An arginine on a helix of the target, holo-[acyl-carrier-protein] synthase from Actinomycetota, offers its positive charge at the edge of a site lined with hydrophobic side chains. The binder facing it is a nanobody. All structures and outcomes here are computed, and none is measured.

Target sequence: MIRGIGVDAVDIERFRTSLGRTPSMRGRLFTEQELADVAEQVDQVRSLAARFAAREAVMKAMGLGLGAFGFHEVWVSRSTSGAPLLHVTGRAAELAVDRGITSWHLSLTHTDLVAIAYVVAE

Starting nanobody: QVQLQESGGGLVQAGGSLRLSCTASGRTFSNFDMGWFRQAPGKEREFVATVDWDGDDTDYADSVKGRFTISRDNAKNTVYLQMNSLKPEDTAVYYCAAAVLPPDWEESDVNYWGQGTQVTVSS

Backbone model:
């Protein structure tokens, strides 16, 4: 049974501006593993924007907003096939359990302009 | 998820000082950059000052540089605006703002607004 759906879109160039404003912002928003996963890319910003959109999509799927949980409590890894996998931990996981959520599905995409995350909570 | 409450507004003579405070609800105050905006009667709301999530990086509108100082205390979930050398042109409602990743501090970048506090500077 679907418990929630969330979608979020992040403007890549606005996100680039935000990341450049504060030198510590990458570590503040993203786990060390997420930063490592994108480290080899020529332009890391669109992959990071998609991962930020995933956090917002999770919030929307639970009917919540920014501030509901910490940025490192939701993060994205890559499976062996390269597909994105969503991890929900800490307070975010407690909120998910309270809502009867037992599994998460994630899809990410981007253009040159916009990164999009789509999340289904079951 | 975050409620913001301003205080410290009032009436002050030109050349005087006021300190505004804004207290945030919740556990995740340090996730947000904080800012102050103001709106004079009949004008659009304008950016005044910002401080990043840990207090190290600040920015100011040109009209207030050297006179206003923004700071924050994450242990108290509070952001402050110290306003010195006040001018009649500073008369406005002052709004506390919280944002994650505000690229330019446009109004659409703001995630949560306070209710506002009136500052009136008499000549």
């Amino acid at each position: 049974m679907i418990r929630g759906i969330g979608v979020d879109a992040v403007d890549i160039e606005r996100f680039r501006t935000s990341l450049g404003r504060t030198p510590s912002m990458r570590g503040r928003l993203f786990t060390e593993q997420e930063l490592a996963d994108v480290a080899e890319q020529v332009d890391q910003v669109r992959s990071l924007a998609a991962r930020f959109a995933a956090r917002e999509a999770v919030m929307k799927a639970m009917g919540l907003g920014l501030g509901a949980f910490g940025f490192h409590e939701v993060w994205v890894s890559r499976s062996t096939s390269g597909a994105p996998l969503l991890h929900v931990t800490g307070r975010a996981a407690e909120l998910a359990v309270d809502r009867g959520i037992t599994s998460w599905h994630l899809s990410l995409t981007h253009t040159d302009l916009v990164a999009i995350a789509y999340v289904v909570a079951e | 998820q975050v409620q913001l409450q301003e205080s410290g507004g009032g009436l002050v003579q030109a050349g005087g000082s006021l300190r505004l405070s804004c207290t945030a609800s919740g556990r995740t105050f340090s996730n947000f950059d904080m800012g102050w905006f103001r709106q004079a009667p009949g004008k659009e709301r304008e950016f005044v000052a910002t401080v990043d999530w840990d207090g190290d990086d600040t920015d100011y509108a040109d009209s207030v540089k050297g006179r206003f100082t923004i700071s924050r205390d994450n242990a108290k979930n509070t952001v402050y605006l110290q306003m010195n050398s006040l001018k009649p042109e500073d008369t406005a409602v002052y709004y506390c703002a919280a944002a994650v990743l505000p690229p330019d501090w446009e109004e659409s970048d703001v995630n949560y607004w306070g209710q506002g506090t009136q500052v009136t500077v008499s000549s």

Numbering is sequential along each chain and follows no antibody scheme. That arginine is target Arg14, initially salt-bridged to the binder's CDR3 residues Asp104 and Asp109. Binder Leu101 lies among target Phe15, Met25, Leu29 and Phe52, while CDR1 meets the target loop around Gly67. Each step changes the incumbent, the best nanobody so far.

## Step 1: Position 106

Q: What does E106Y do in CDR3?

A: Predicted binding is reduced. Glutamate and tyrosine both only graze target Arg14. The contacts offer little explanation, though losing a negative charge near an arginine may matter. The starting design remains the incumbent.

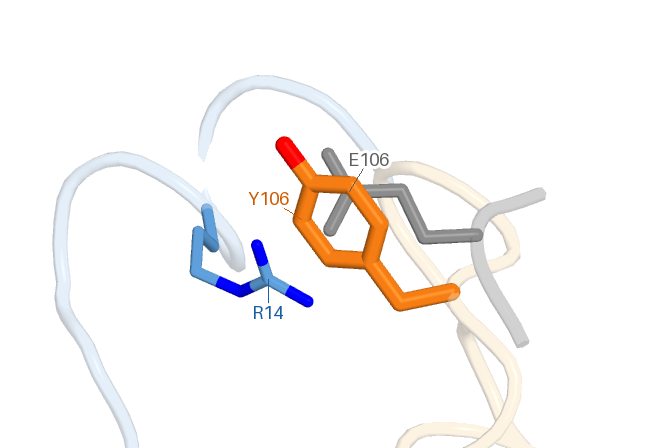
E106Y beside target Arg14, with the old side chain gray, the new one orange and target residues blue. Here and below, any dashes link polar atoms that lie close in one sampled model; the text goes by what most predictions agree on, which may be fewer bonds.

## Step 2: CDR2 and CDR3

Q: How do D52S and D57N in CDR2 fare with E107V and N111D in CDR3?

A: They reduce predicted binding and are dropped. Ser52 settles against target Thr22, Asn57 skims the same stretch, and position 107 has no steady contact either way. However, position 111 loosens its hold on target Leu66, and binder Asp104 loses its salt bridge to Arg14. These losses may outweigh new CDR2 contacts with target Ser24.

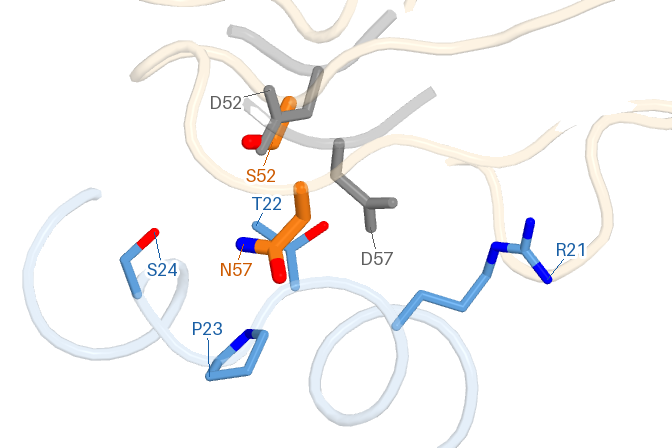
D57N and D52S with target Arg21, Thr22, Pro23 and Ser24.

## Step 3: Longer side chains

Q: What follows from F32Y in CDR1, D52F in CDR2 and D104E in CDR3?

A: Predicted binding is reduced, so the incumbent stays. Tyr32 adds hydrogen bonds to the backbone of target Leu66 and Gly67, and Phe52 of the binder rests on target Arg21 and Thr22. Glu104, though, fails to keep the Arg14 salt bridge. The longer acid may be poorly placed, but it is not tested alone.

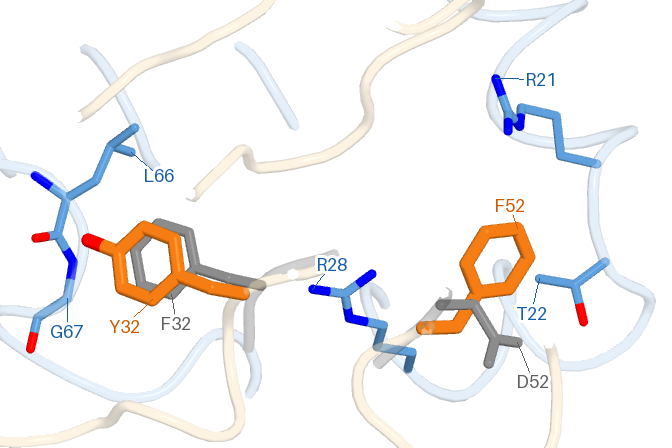
F32Y and D52F with target Arg21, Thr22, Leu66 and Gly67.

## Step 4: Position 57

Q: What is the effect of D57W in CDR2?

A: Predicted binding is essentially unchanged. Aspartate hardly reaches target Arg21, whereas tryptophan lies against Arg21 and Thr22. Extra contact on this polar patch seems to bring little, and the change is not kept.

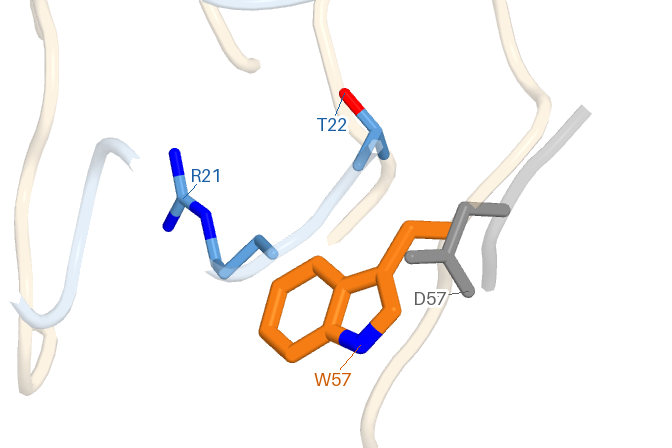
D57W with target Arg21 and Thr22.

## Step 5: Charges in CDR3

Q: How does the binder respond to L101E, D109Y and N111D?

A: Predicted binding is greatly reduced, and the set is discarded. No reliable complex emerges, so only the old contacts can guide us. An acid replaces the leucine in the target's hydrophobic pocket, Arg14 loses its partner at 109, and the asparagine against target Leu66 becomes charged. Any of these could contribute.

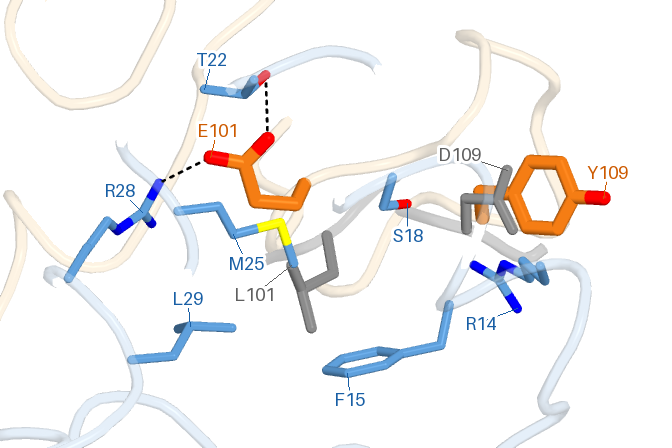
L101E and D109Y with target Arg14, Phe15, Met25 and Leu29.

## Step 6: CDR1 and CDR3

Q: What happens with N31K, F32L, L101F and D104E?

A: Predicted binding is sharply reduced, and the incumbent stands. The model cannot place this binder with confidence. The changes disturb residues that meet target Phe71, the Leu66 loop, the pocket and Arg14. A rigid ring at 101 might crowd the pocket, but its share is unknown.

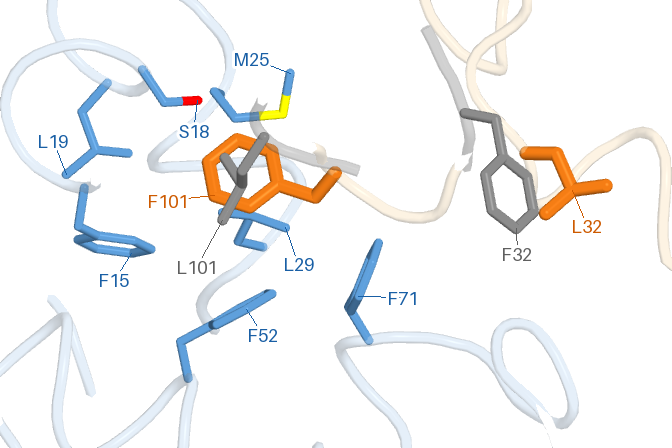
L101F and F32L with target Phe15, Met25, Leu29, Phe52 and Phe71.

## Step 7: The CDR3 prolines

Q: What comes of P102Q and P103W together with F32Y?

A: The result is a large reduction in predicted binding, with no dependable pose, so nothing is retained. Both prolines made backbone hydrogen bonds to target Arg21, and Pro103 lay against Arg14 and Thr17. Replacing both may unsettle the loop, or tryptophan may be too bulky.

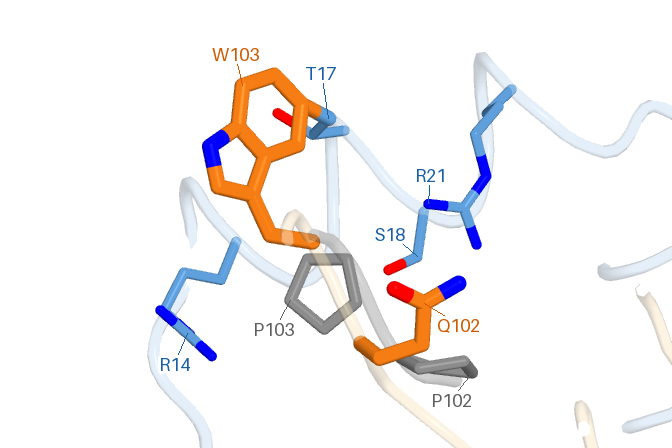
P103W and P102Q with target Arg14, Thr17, Ser18 and Arg21.

## Step 8: Positions 52, 57, 103 and 112

Q: Where do D52P, D57T, P103D and Y112F lead?

A: Predicted binding is reduced, leaving the incumbent in place. Positions 52 and 57 lose their faint contacts. Asp103 gains a salt bridge to target Arg14 but gives up the backbone bond to Arg21. Phe112, lacking a hydroxyl, touches target Leu66 without hydrogen bonding. Binder Leu101 also loses target Ser18, Met25 and Leu29, suggesting a poorer seat in the pocket.

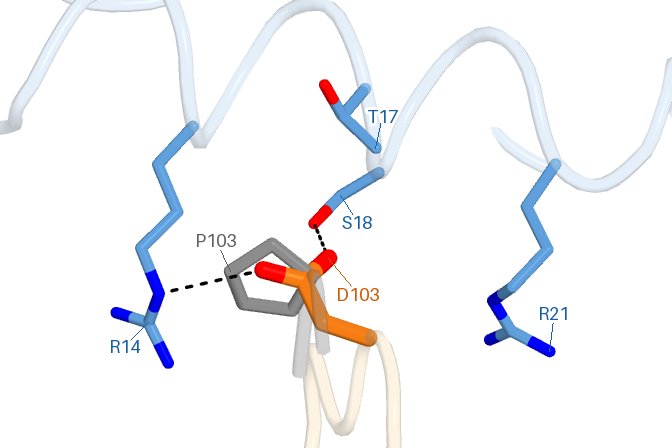
P103D with target Arg14, Thr17, Ser18 and Arg21.

## Step 9: Positions 28 and 31

Q: How do T28F and N31D fare in CDR1?

A: Predicted binding is improved, and this becomes the incumbent. Thr28 touched only target Gly67, hydrogen bonding to its backbone. Phe28 gives up that bond and spreads over Gly67, Ala68, Phe69 and Gly70, where glycines leave backbone exposed to a flat ring. Position 31 still meets target Phe71. The broader coverage plausibly helps, though the changes are not separated.

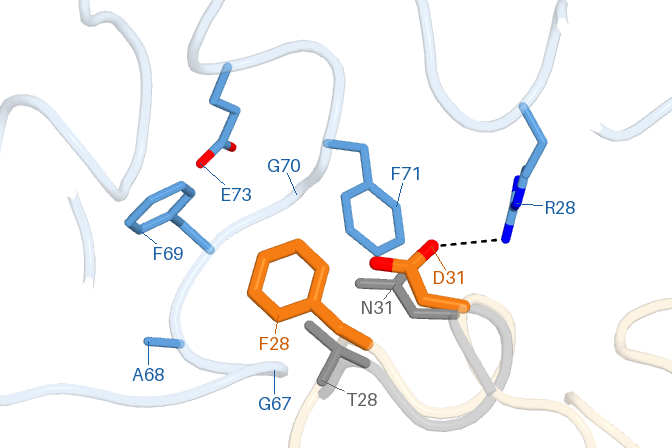
T28F and N31D with target Arg28 and the stretch from Gly67 to Phe71.

## Step 10: CDR1 and CDR2

Q: What do S30R, D52S, W53Y and D57N do together?

A: They improve predicted binding and are all carried forward. Trp53 lay against target Arg28; Tyr53 also reaches Thr22 and Met25 and hydrogen bonds to Ser24. The backbone at binder position 30 now bonds to Arg28, while binder Leu101 loses target Phe52. Ser52 and Asn57 make no steady contact. Both also appear in step 2, so the outcome seems to depend on their companions.

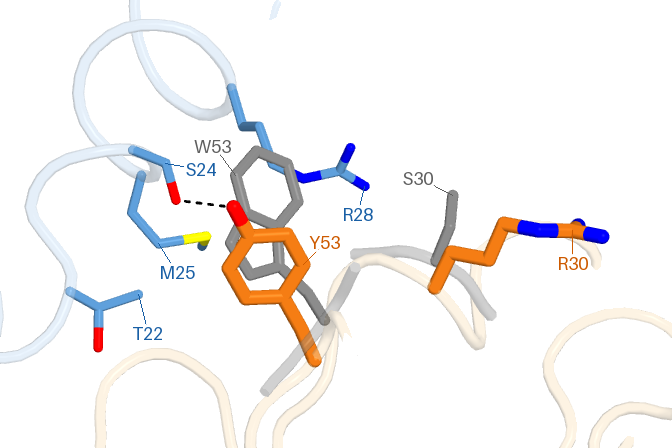
W53Y and S30R with target Thr22, Ser24, Met25 and Arg28.

## Step 11: Position 101

Q: What does L101K do in CDR3?

A: Predicted binding is reduced, and leucine stays. Lysine keeps target Phe15, Met25 and the backbone bond to Ser18, and reaches Phe52, but loses packing on Ser18 and Leu29. Binder Tyr53 also leaves target Thr22 and Met25, hinting that the cost extends to a neighbouring loop.

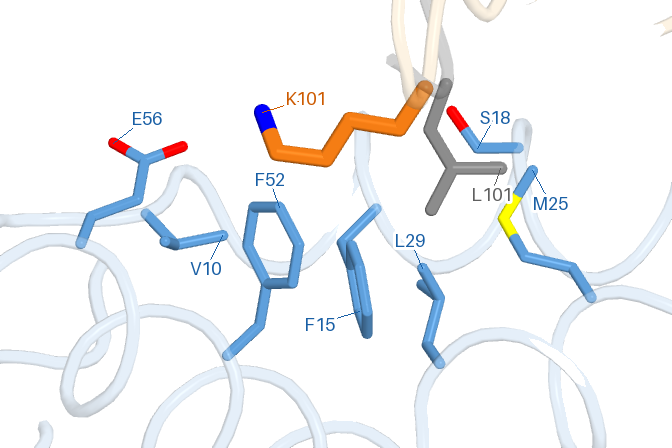
L101K with target Phe15, Ser18, Met25, Leu29 and Phe52.

## Step 12: Positions 31, 33 and 103

Q: What follows from D31N and D33M in CDR1 with P103S in CDR3?

A: Improved predicted binding makes this the incumbent. Asn31 trades a salt bridge with target Arg28 for hydrogen bonds to the backbone of Leu66 and Phe69, and binder Asp54 now pairs with Arg28. Met33 reaches target Thr22, where aspartate had no steady contact. Ser103, able to donate hydrogen bonds as proline cannot, adds bonds to target Arg14 and Ser18. Together these apparently outweigh contacts lost by binder Arg30 and Tyr53.

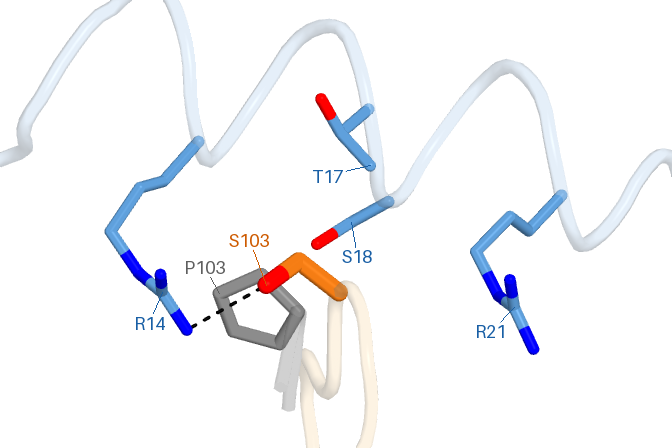
P103S with target Arg14, Thr17, Ser18 and Arg21.

## Step 13: Positions 31, 56 and 112

Q: How do N31S, D56T and Y112F fare across the CDRs?

A: Predicted binding is greatly reduced, and all are dropped. The shorter Ser31 still touches target Phe71 but loses the bonds to the loop backbone. Thr56 loses a faint contact with target Ser24, while Phe112 sits closer against Leu66. Binder Asp54 and Asp104 lose their salt bridges too, so the damage may come from weakening several polar anchors at once.

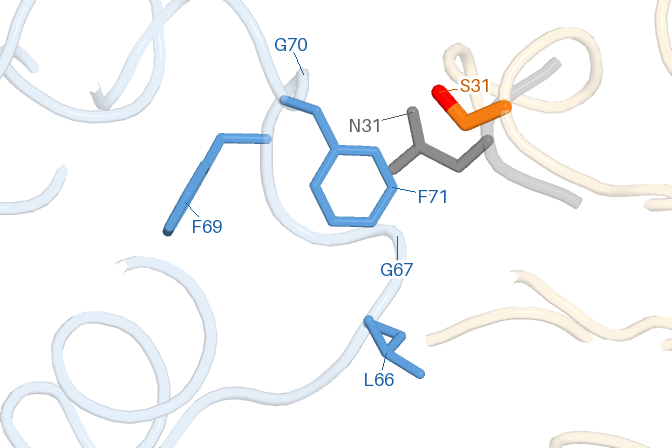
N31S with target Leu66, Gly67, Phe69, Gly70 and Phe71.

## Step 14: Position 101

Q: What does L101K do on the present incumbent?

A: This time predicted binding is improved, and lysine is kept. It preserves leucine's contacts with target Phe15, Met25, Phe52 and Ser18, and its long hydrocarbon stem extends the packing to Val10. Unlike in step 11, no contact is sacrificed. The changes from step 12 presumably let the pocket accommodate it.

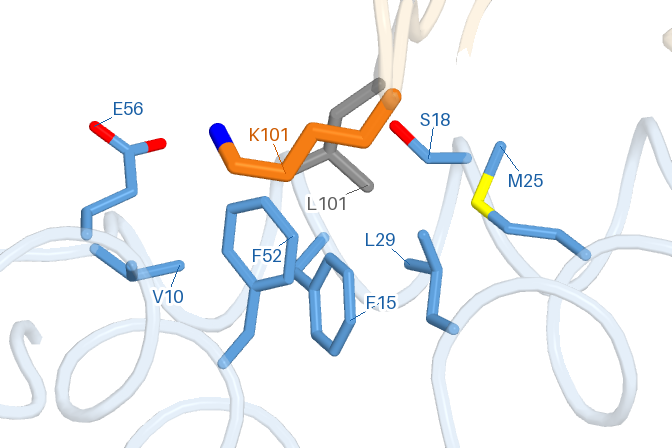
L101K with target Val10, Phe15, Ser18, Met25 and Phe52.

## Step 15: Position 30

Q: What is the effect of R30K in CDR1?

A: It leaves predicted binding about the same, so arginine stays. Arg30 sits near the like-charged target Arg28, which lysine only brushes. Any relief may be offset as binder Phe28 loses target Arg91 and Asn31 loses its bond to Phe69.

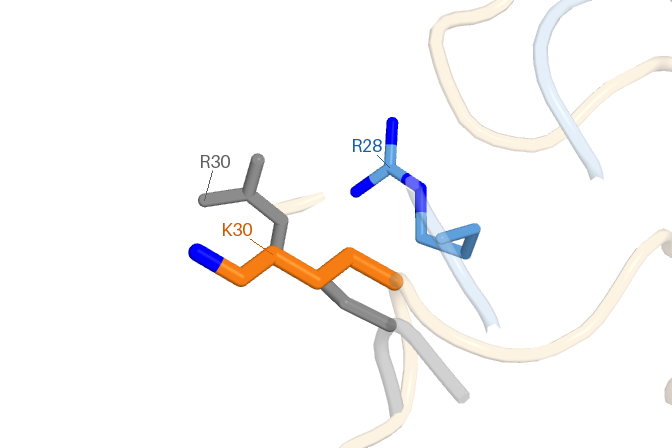
R30K beside target Arg28.

## What the predictions favor

The best design comes from step 14, with predicted binding greatly improved over the start. It carries T28F, S30R, D33M, D52S, W53Y, D57N, L101K and P103S.

Final nanobody: QVQLQESGGGLVQAGGSLRLSCTASGRFFRNFMMGWFRQAPGKEREFVATVSYDGDNTDYADSVKGRFTISRDNAKNTVYLQMNSLKPEDTAVYYCAAAVKPSDWEESDVNYWGQGTQVTVSS

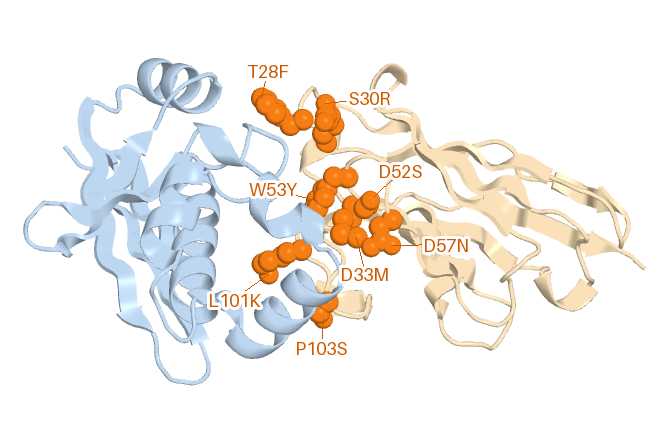
The final complex, with the target pale blue, the binder pale orange and side chains that differ from the start as orange spheres.

In CDR3, the predictions favor Val100 against target Phe52, Leu66 and Phe71, and a long, non-aromatic side chain at 101 in the pocket: leucine, or lysine in the right surroundings. Pro102 and a small, polar Ser103 follow the target helix, while acids at 104, 106 and 109 surround target Arg14.

Along the target's Leu66 loop, they favor aromatic rings at binder positions 28 and 32, with Asn31 and Tyr112 bonding to exposed backbone. In CDR2, Tyr53 and Asp54 give target Arg28 a ring and an opposite charge, and Asp59 pairs with Arg21.

They argue against removing the acid at 106 and find no benefit in bulk at 57. Glutamate or phenylalanine at 101, glutamate at 104, replacing both prolines and losing the hydroxyl at 112 also look best avoided, although each appears only in combination with other changes.